# Tuning a minibinder against a Mycena EthD domain-containing protein

The target, an EthD domain-containing protein from Mycena: MPVRFLCFLTRLPTISFQTFDQLWSEHAKLVHTHLTAVRNGTVKYTQFHVDPKLCDELNSITGRSVMEYDGIAEWEAETLQEIMDCLRSRECLEHLRPDDAKFLYAERTQSMIGRDQISPLAR

The starting design, an 87-residue minibinder: SNPKLEVLTTRIKSMYEKAKESNVENPQALLNDLLLYFESFLVVLEKAADADDDDAEENEAMAKEATAMVKEGTAILLEKIKEKAAQ

Folding the sequences together gives this model.
Amino acid sequence: MPVRFLCFLTRLPTISFQTFDQLWSEHAKLVHTHLTAVRNGTVKYTQFHVDPKLCDELNSITGRSVMEYDGIAEWEAETLQEIMDCLRSRECLEHLRPDDAKFLYAERTQSMIGRDQISPLAR
Amino acid sequence: SNPKLEVLTTRIKSMYEKAKESNVENPQALLNDLLLYFESFLVVLEKAADADDDDAEENEAMAKEATAMVKEGTAILLEKIKEKAAQ
């Protein structure tokens, strides 16, 4: 099973969620344009965008609190090394870091790493 | 001036100011991010110099400022990491 690296993102305190969501959406274009590992399929990049209306609805139904993060950046590859090589690349340093500096509270980022488990086939 | 360098300088300054606060929750993480964004700054600066950027004097001024902040911020954060390790 592939390795999945999840980065839980927090916006800069000076911007709204709407501004974060818009800038982060545009950021994905840079990932797909500039990162060789993403372009050749070695690393898959996906963005999980928090939906505040769904968060409110879920809270209303369950009474449970929602997470404080504004989104989840998801990186998937066969190995952790492939993900790290991509994130440490000069391409990433040149194109992604300057762009995420506009919206990302980087020092509050938290991470999880693991693998998906496909449910056993029942029939 | 180079807009990538301006944004990176602003974020480096923000992290530097945070490093000087009395209560840095995770000084190792802050140091790692400070150095990451400085590394990005240096790559962007190199590319700007190669492209014969019209704002070379302004970019050099930003580089001096960013370097000074990173040098001082690193020293501060290394001391705080050392203090936490001694507890």

The site runs mainly from target Arg90 to Glu107 and is largely helical, with a loop at Leu104 and Tyr105. It mixes charged side chains with nonpolar ones such as Leu93, Pro98 and Ala106, and the binder meets it with its first two helices. Residues numbered 90 or above are always the target's, and mutations are always the binder's.

Every structure and binding effect here comes from calculation, not experiment. Each candidate is built from the incumbent, the best design so far, and compared with it.

## p.Lys4Met + p.Leu8Glu + p.Val44Ala + p.Lys47Tyr

Q: What happens when helices 1 and 2 each take two mutations?

A: The set is predicted to be very harmful, and no reliable complex emerges. In the incumbent, Lys4 hydrogen-bonds to the backbone of target Glu94, Lys4 and Leu8 rest on Pro98, and Val44 and Lys47 lie near Glu94. Methionine cannot donate that bond, and glutamate brings charge to a nonpolar contact, but no single mutation can be blamed.

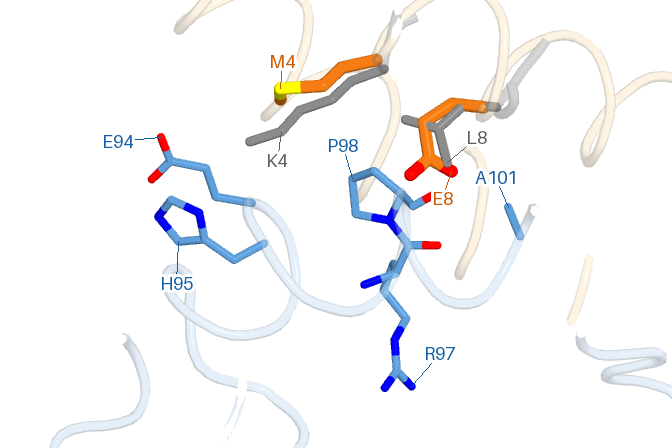
p.Lys4Met + p.Leu8Glu overlaid on the earlier pose near Glu94 and Pro98, with old side chains gray, new ones orange and target residues blue. The close-ups each come from a single predicted structure, whose polar contacts are dashed; the text counts only contacts that most of the models share.

## p.Arg11Tyr

Q: How does an aromatic ring compare with arginine in helix 1?

A: It is superior by the score, and this candidate becomes the incumbent. Arg11 lay against target Leu12 and Ala101 and formed a salt bridge with Glu107. Tyr11 keeps only the Ala101 contact and adds a hydrogen bond to the backbone of Leu104. Binder Asp33 also stops crowding the like charge of Glu107. A stiff ring that reaches the backbone may suit this spot better than a flexible cation.

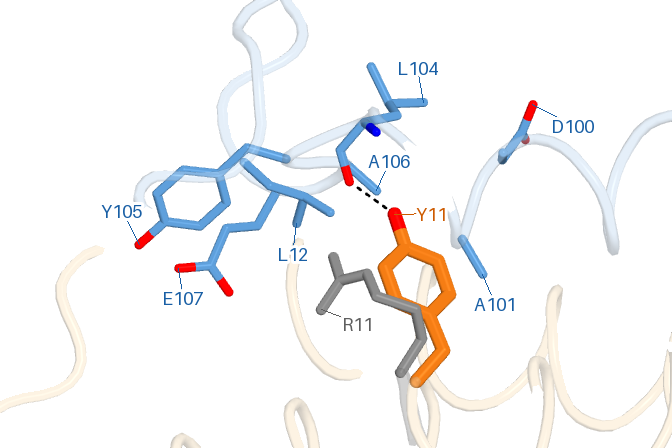
p.Arg11Tyr beside target Leu12, Ala101, Leu104 and Glu107.

## p.Glu79Gln

Q: Does removing a charge from helix 3 matter?

A: The mutation is predicted to be harmless but no improvement, so the incumbent stays. Neither side chain makes lasting contact with the target, which probably explains the tie.

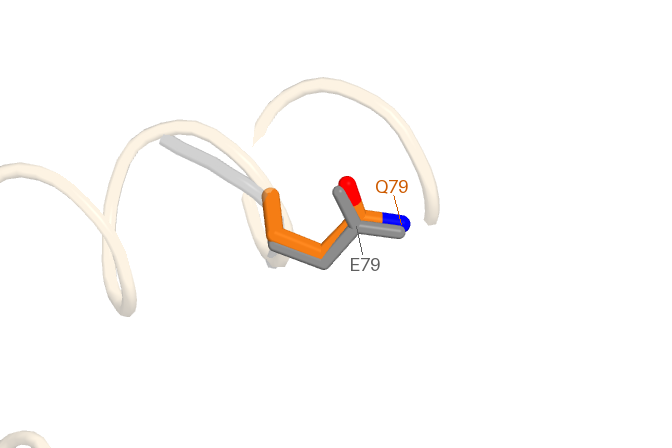
p.Glu79Gln, with no target residue near enough to draw.

## p.Leu30Trp + p.Asp33Glu + p.Glu39Asp + p.Val44Ala

Q: What if two side chains on helix 2 grow and two shrink?

A: The candidate is far inferior by the score and has no trustworthy placement. In the incumbent, Leu30 grazes target Glu107, Asp33 bonds to its backbone, and Glu39 and Val44 touch Leu93 and Glu94 respectively. Crowding at one end and lost packing at the other could both contribute.

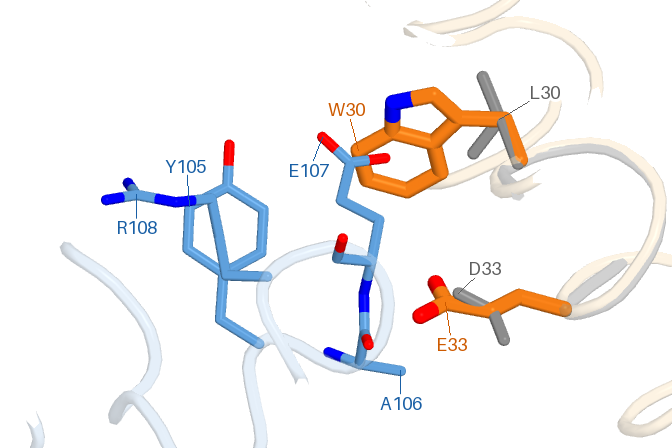
p.Asp33Glu + p.Leu30Trp overlaid on the earlier pose near target Ala106 and Glu107.

## p.Leu8Ile + p.Lys18Leu + p.Leu30Met + p.Asp33Leu

Q: How do four hydrophobic replacements fare?

A: Together they are predicted to be severely harmful, leaving the binding mode unresolved. Leucines can reproduce neither Lys18's salt bridge with target Glu107 nor Asp33's bond to its backbone. That polar patch may be a poor home for them, although the reshaped side chains at 8, over Pro98, and at 30 could also matter.

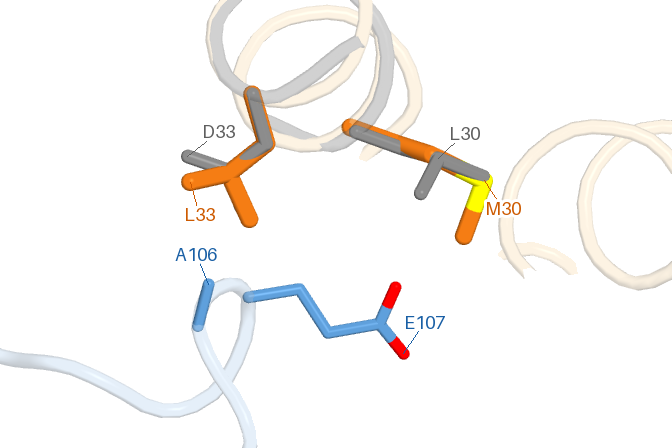
p.Asp33Leu + p.Leu30Met overlaid on the earlier pose near target Ala106 and Glu107.

## p.Leu8Tyr + p.Ser40Thr

Q: Is there room for a larger residue on each contacting helix?

A: This pair is much inferior by the score, with no dependable docking. The incumbent's Leu8 sits on target Pro98, while Ser40 lies against Leu93 and Arg97 and bonds to the Leu93 backbone. Threonine retains a hydroxyl and tyrosine adds more bulk, so position 8 is the likelier suspect, though it is not isolated.

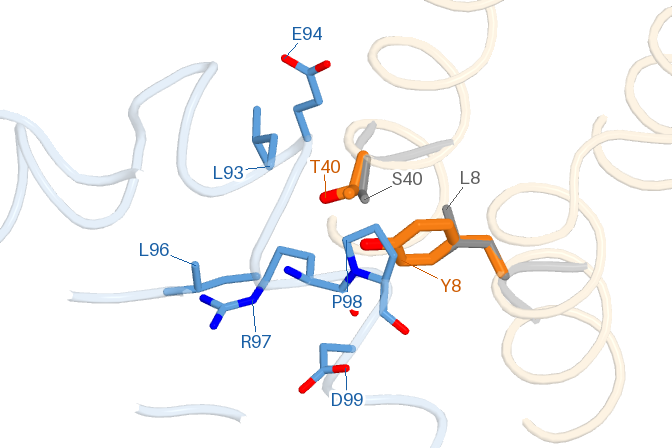
p.Ser40Thr + p.Leu8Tyr overlaid on the earlier pose near target Leu93, Arg97 and Pro98.

## p.Lys4Pro

Q: What does proline do near the start of helix 1?

A: It is predicted to be harmful and is dropped. Lys4 reached the backbone of target Glu94 and lay across Pro98, whereas Pro4 only brushes Pro98. Proline is often comfortable in a helix's first turn, so lost reach and the missing hydrogen bond are the likelier causes.

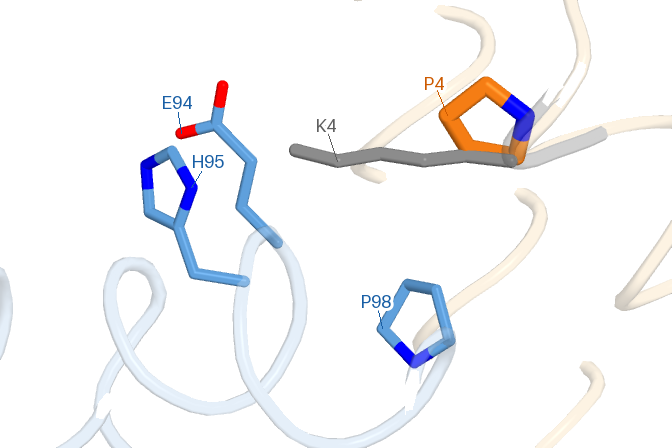
p.Lys4Pro beside target Glu94, His95 and Pro98.

## p.Val7Phe

Q: And a larger hydrophobic residue one turn further along?

A: The change is predicted to be harmless, roughly tying the incumbent without replacing it. Val7 touches target Ala101, while Phe7 leans on Lys102 instead. The ring seems simply to trade one contact for another.

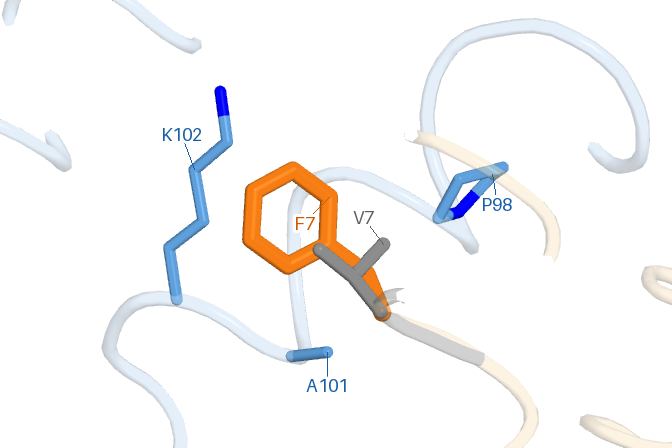
p.Val7Phe beside target Pro98, Ala101 and Lys102.

## p.Met15Trp

Q: How does tryptophan fare later in helix 1?

A: It is predicted to be strongly harmful, and the binder has no credible position on the target. Met15 only skims target Ala106, so lost contact hardly explains this. The rigid indole may clash there or disturb the binder's own helix packing.

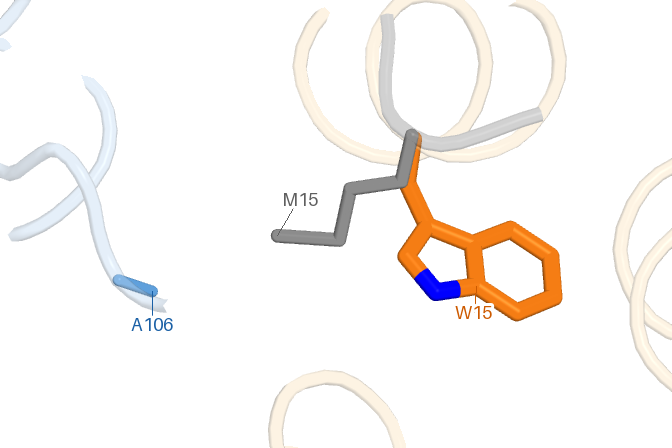
p.Met15Trp overlaid on the earlier pose near target Ala106.

## p.Asp33Asn + p.Lys47Ala

Q: What follows from removing two opposite charges from helix 2?

A: The pair is predicted to be helpful, and both mutations are carried forward. Asn33 still touches target Ala106, but bonds to that residue's backbone, where Asp33 bonded to the backbone of Glu107. Ala47 touches Glu94 as lysine did, and binder Leu30 settles against Glu107. A neutral amide plausibly suits this acidic neighborhood, but the two mutations share the credit.

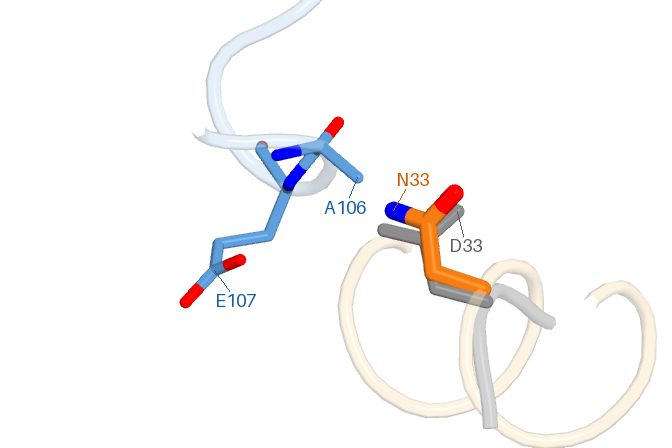
p.Asp33Asn beside target Ala106 and Glu107.

## p.Lys18Val + p.Tyr37Phe + p.Val44Ala + p.Asp50Asn

Q: How does trimming three side chains and neutralizing a fourth turn out?

A: By the score it is far inferior, with no convincing complex. The mutations remove the groups behind Lys18's salt bridge to target Glu107 and Tyr37's hydrogen bond to Asp100, and shorten Val44 against Glu94. Asp50 has no regular partner. Several losses may be adding up.

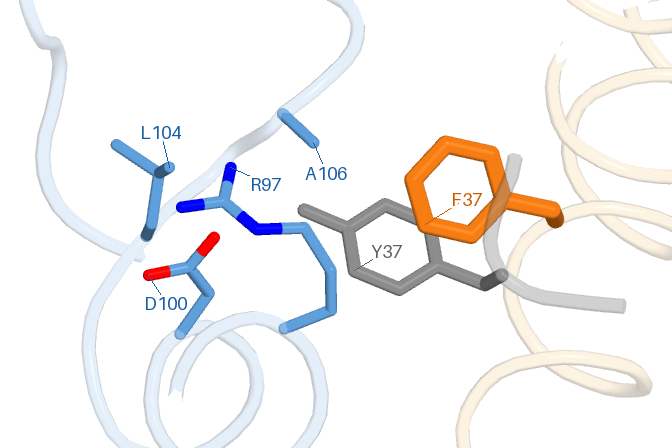
p.Tyr37Phe beside target Arg97, Asp100 and Ala106.

## p.Val43Tyr

Q: What does a ring do in place of this helix 2 valine?

A: It is inferior by the score. Tyr43 touches the same target residues as valine, Arg90, Leu93 and Glu94, but other contacts give way: Lys4 loses its bond to Glu94, Val7 leaves Pro98, and Leu36 leaves Arg97. The extra bulk may lever the binder out of position.

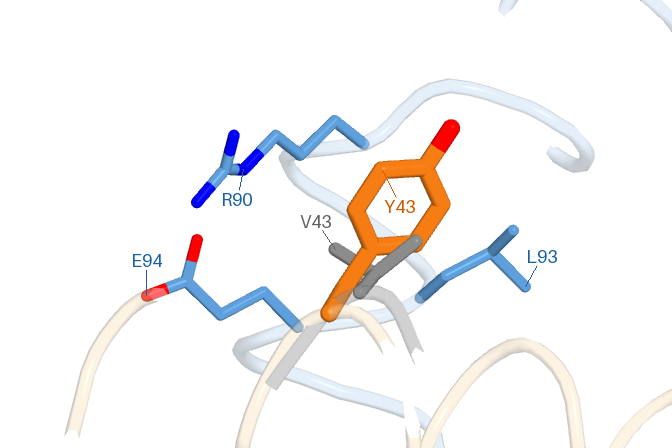
p.Val43Tyr beside target Arg90, Leu93 and Glu94.

## p.Tyr11Arg + p.Asn33Asp

Q: What if two starting residues return while Ala47 remains?

A: The reversal is predicted to be harmful, so Tyr11 and Asn33 stay. Arg11 regains its salt bridge to target Glu107 but gives up the bond to the Leu104 backbone, and Asp33 again sits close to Glu107's negative charge. This supports the neutral pair without separating their contributions.

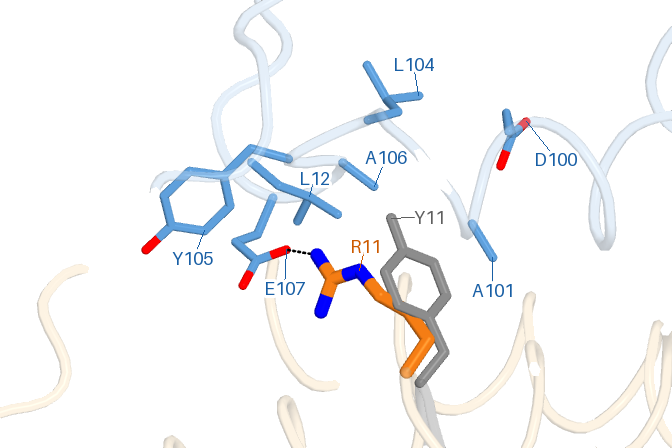
p.Tyr11Arg beside target Leu12, Ala101, Leu104 and Glu107.

## p.Lys18Arg + p.Leu30Lys + p.Tyr37Leu + p.Val44Ala

Q: How do two basic replacements combine with two smaller hydrophobic ones?

A: The mixture is predicted to be very harmful and yields no reliable arrangement. Arg18 and Lys30 could in principle pair with target Glu107, which their predecessors touch. However, Leu37 lacks the ring and hydroxyl that engage Arg97, Asp100 and Ala106, and Ala44 offers Glu94 less surface. Every candidate containing Ala44 so far fares badly, though none tests it alone.

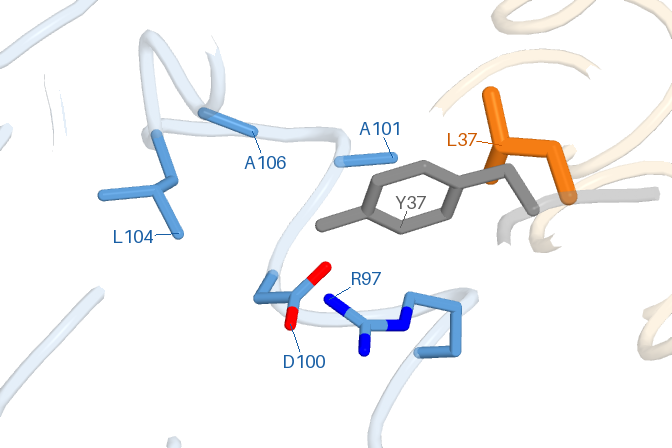
p.Tyr37Leu beside target Arg97, Asp100 and Ala106.

## p.Lys4Arg + p.Leu8Tyr + p.Glu39Gln + p.Glu46Met

Q: What comes of enlarging two helix 1 residues and removing two helix 2 acids?

A: The result is greatly inferior by the score, and its docking is uncertain. The incumbent's Lys4 bonds to target Glu94 and His95, Glu39 touches Leu93, and Glu46 makes a salt bridge with Arg90 that methionine cannot. Leu8 is also taken off Pro98 again, a recurring suspect always accompanied by other mutations.

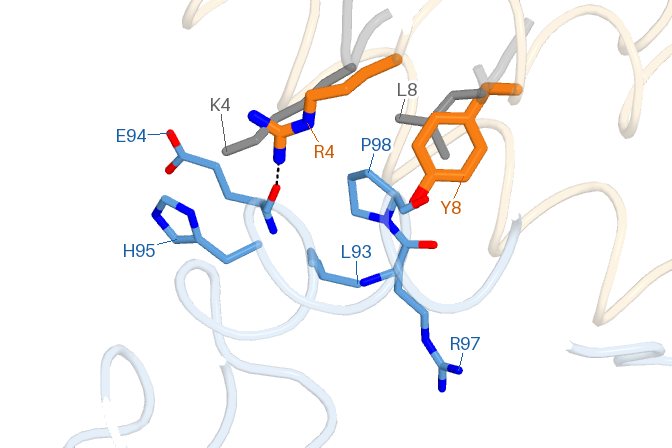
p.Lys4Arg + p.Leu8Tyr overlaid on the earlier pose near target Glu94, His95 and Pro98.

## p.Thr9Leu + p.Glu21Ala + p.Asp50Glu + p.Asp54Pro

Q: What about one mutation in each contacting helix and two in loops?

A: This set is superior by the score and becomes the incumbent. None of the old residues held a steady target contact, and of the new ones only Glu50 does, taking over the salt bridge to Arg90 from Glu46. Elsewhere, binder Glu25 pairs with Arg108 and Ala29 meets Glu107. Glutamate's longer reach may help, as may loop stiffening by Pro54, but neither is isolated.

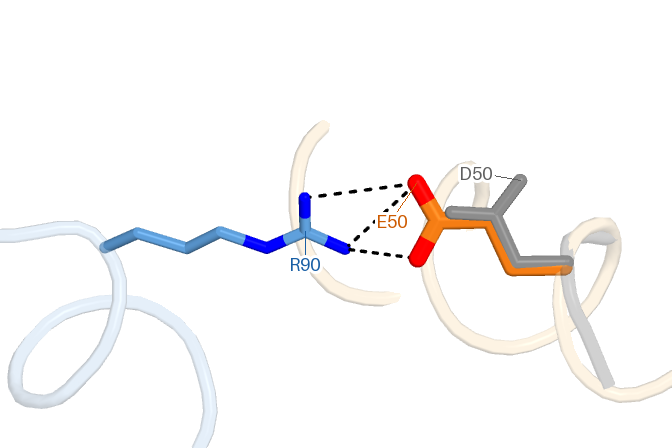
p.Asp50Glu beside target Arg90.

## p.Val43Leu

Q: How does one extra carbon at position 43 fare?

A: Leucine is predicted to be harmful. It keeps target Arg90 and Leu93 but loses Glu94, and binder Ser40 no longer rests against Leu93. Taken with tyrosine's result, this suggests a space fitted to compact valine.

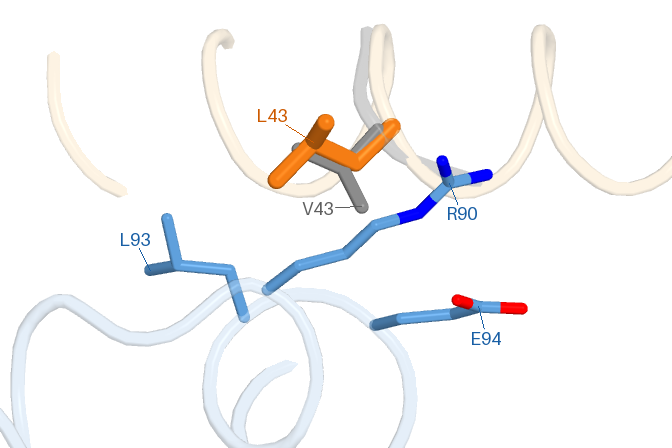
p.Val43Leu beside target Arg90, Leu93 and Glu94.

## p.Ser40Val

Q: What happens when this helix 2 serine becomes nonpolar?

A: The swap is predicted to be harmless but brings no gain, and serine stays. Val40 loses the bond to the target's Leu93 backbone, keeps touching Leu93 and Arg97, and adds Pro98. A few other contacts lapse, including Lys4's bond to His95. New packing may offset the losses. Since a branched side chain fits here, Tyr8 looks more suspect in the earlier pairing with Thr40.

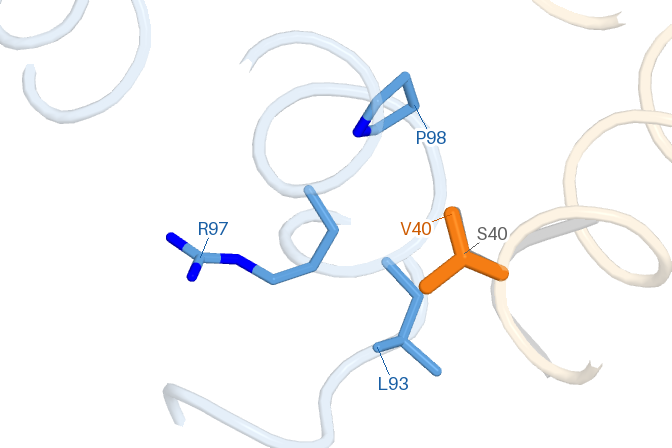
p.Ser40Val beside target Leu93, Arg97 and Pro98.

## p.Leu30Met + p.Tyr37Phe

Q: How do two conservative swaps on helix 2 compare with the incumbent?

A: They are inferior by the score and are not kept. Phe37 preserves the ring's contacts with target Arg97, Asp100 and Ala106 but cannot hydrogen-bond to Asp100. Met30 only grazes Glu107, which binder Ala29 also stops touching. Either the missing hydroxyl or the looser packing could be responsible.

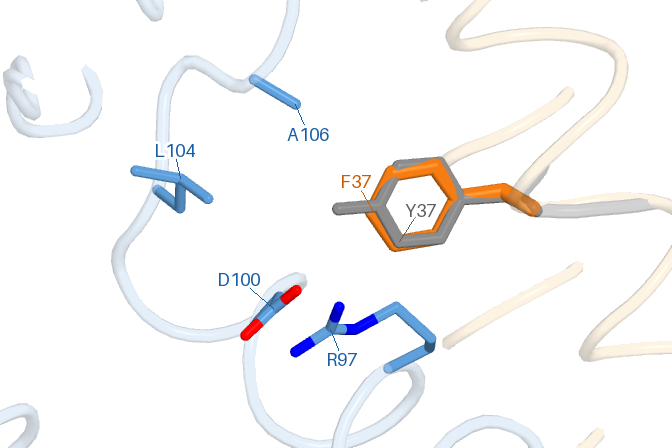
p.Tyr37Phe beside target Arg97, Asp100 and Ala106.

## The resulting design

The overall best carries p.Thr9Leu + p.Arg11Tyr + p.Glu21Ala + p.Asp33Asn + p.Lys47Ala + p.Asp50Glu + p.Asp54Pro. It is far superior to the start by the score, and its interface is predicted with confidence.

Its sequence: SNPKLEVLLTYIKSMYEKAKASNVENPQALLNNLLLYFESFLVVLEAAAEADDPDAEENEAMAKEATAMVKEGTAILLEKIKEKAAQ

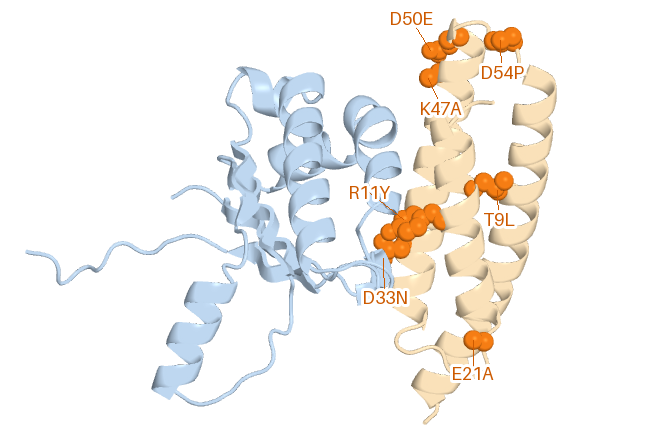
The whole final complex, with the target pale blue, the binder pale orange and side chains that differ from the start as orange spheres.

## What this target wants

On binder helix 1, the predictions favor a long hydrogen-bond donor at 4 for target Glu94 and His95, and tyrosine at 11, covering Ala101 and bonding to the Leu104 backbone. Leu8 on Pro98 and Lys18 paired with Glu107 look worth keeping, though both are changed only in combinations.

On helix 2, they favor compact valine at 43 against Arg90, Leu93 and Glu94. Evidence from combined mutations also supports leucine at 30 against Glu107, neutral asparagine at 33 by Ala106, tyrosine at 37 bonding to Asp100, valine at 44 against Glu94, and glutamate at 50 reaching Arg90. Position 40 accepts serine or valine, and position 7 valine or phenylalanine.

The predictions disfavor proline at 4, tryptophan at 15, larger side chains at 43 and, more tentatively, an acid at 33 beside Glu107. Changing several established contacts at once is especially risky, since it repeatedly leaves no credible modelled complex.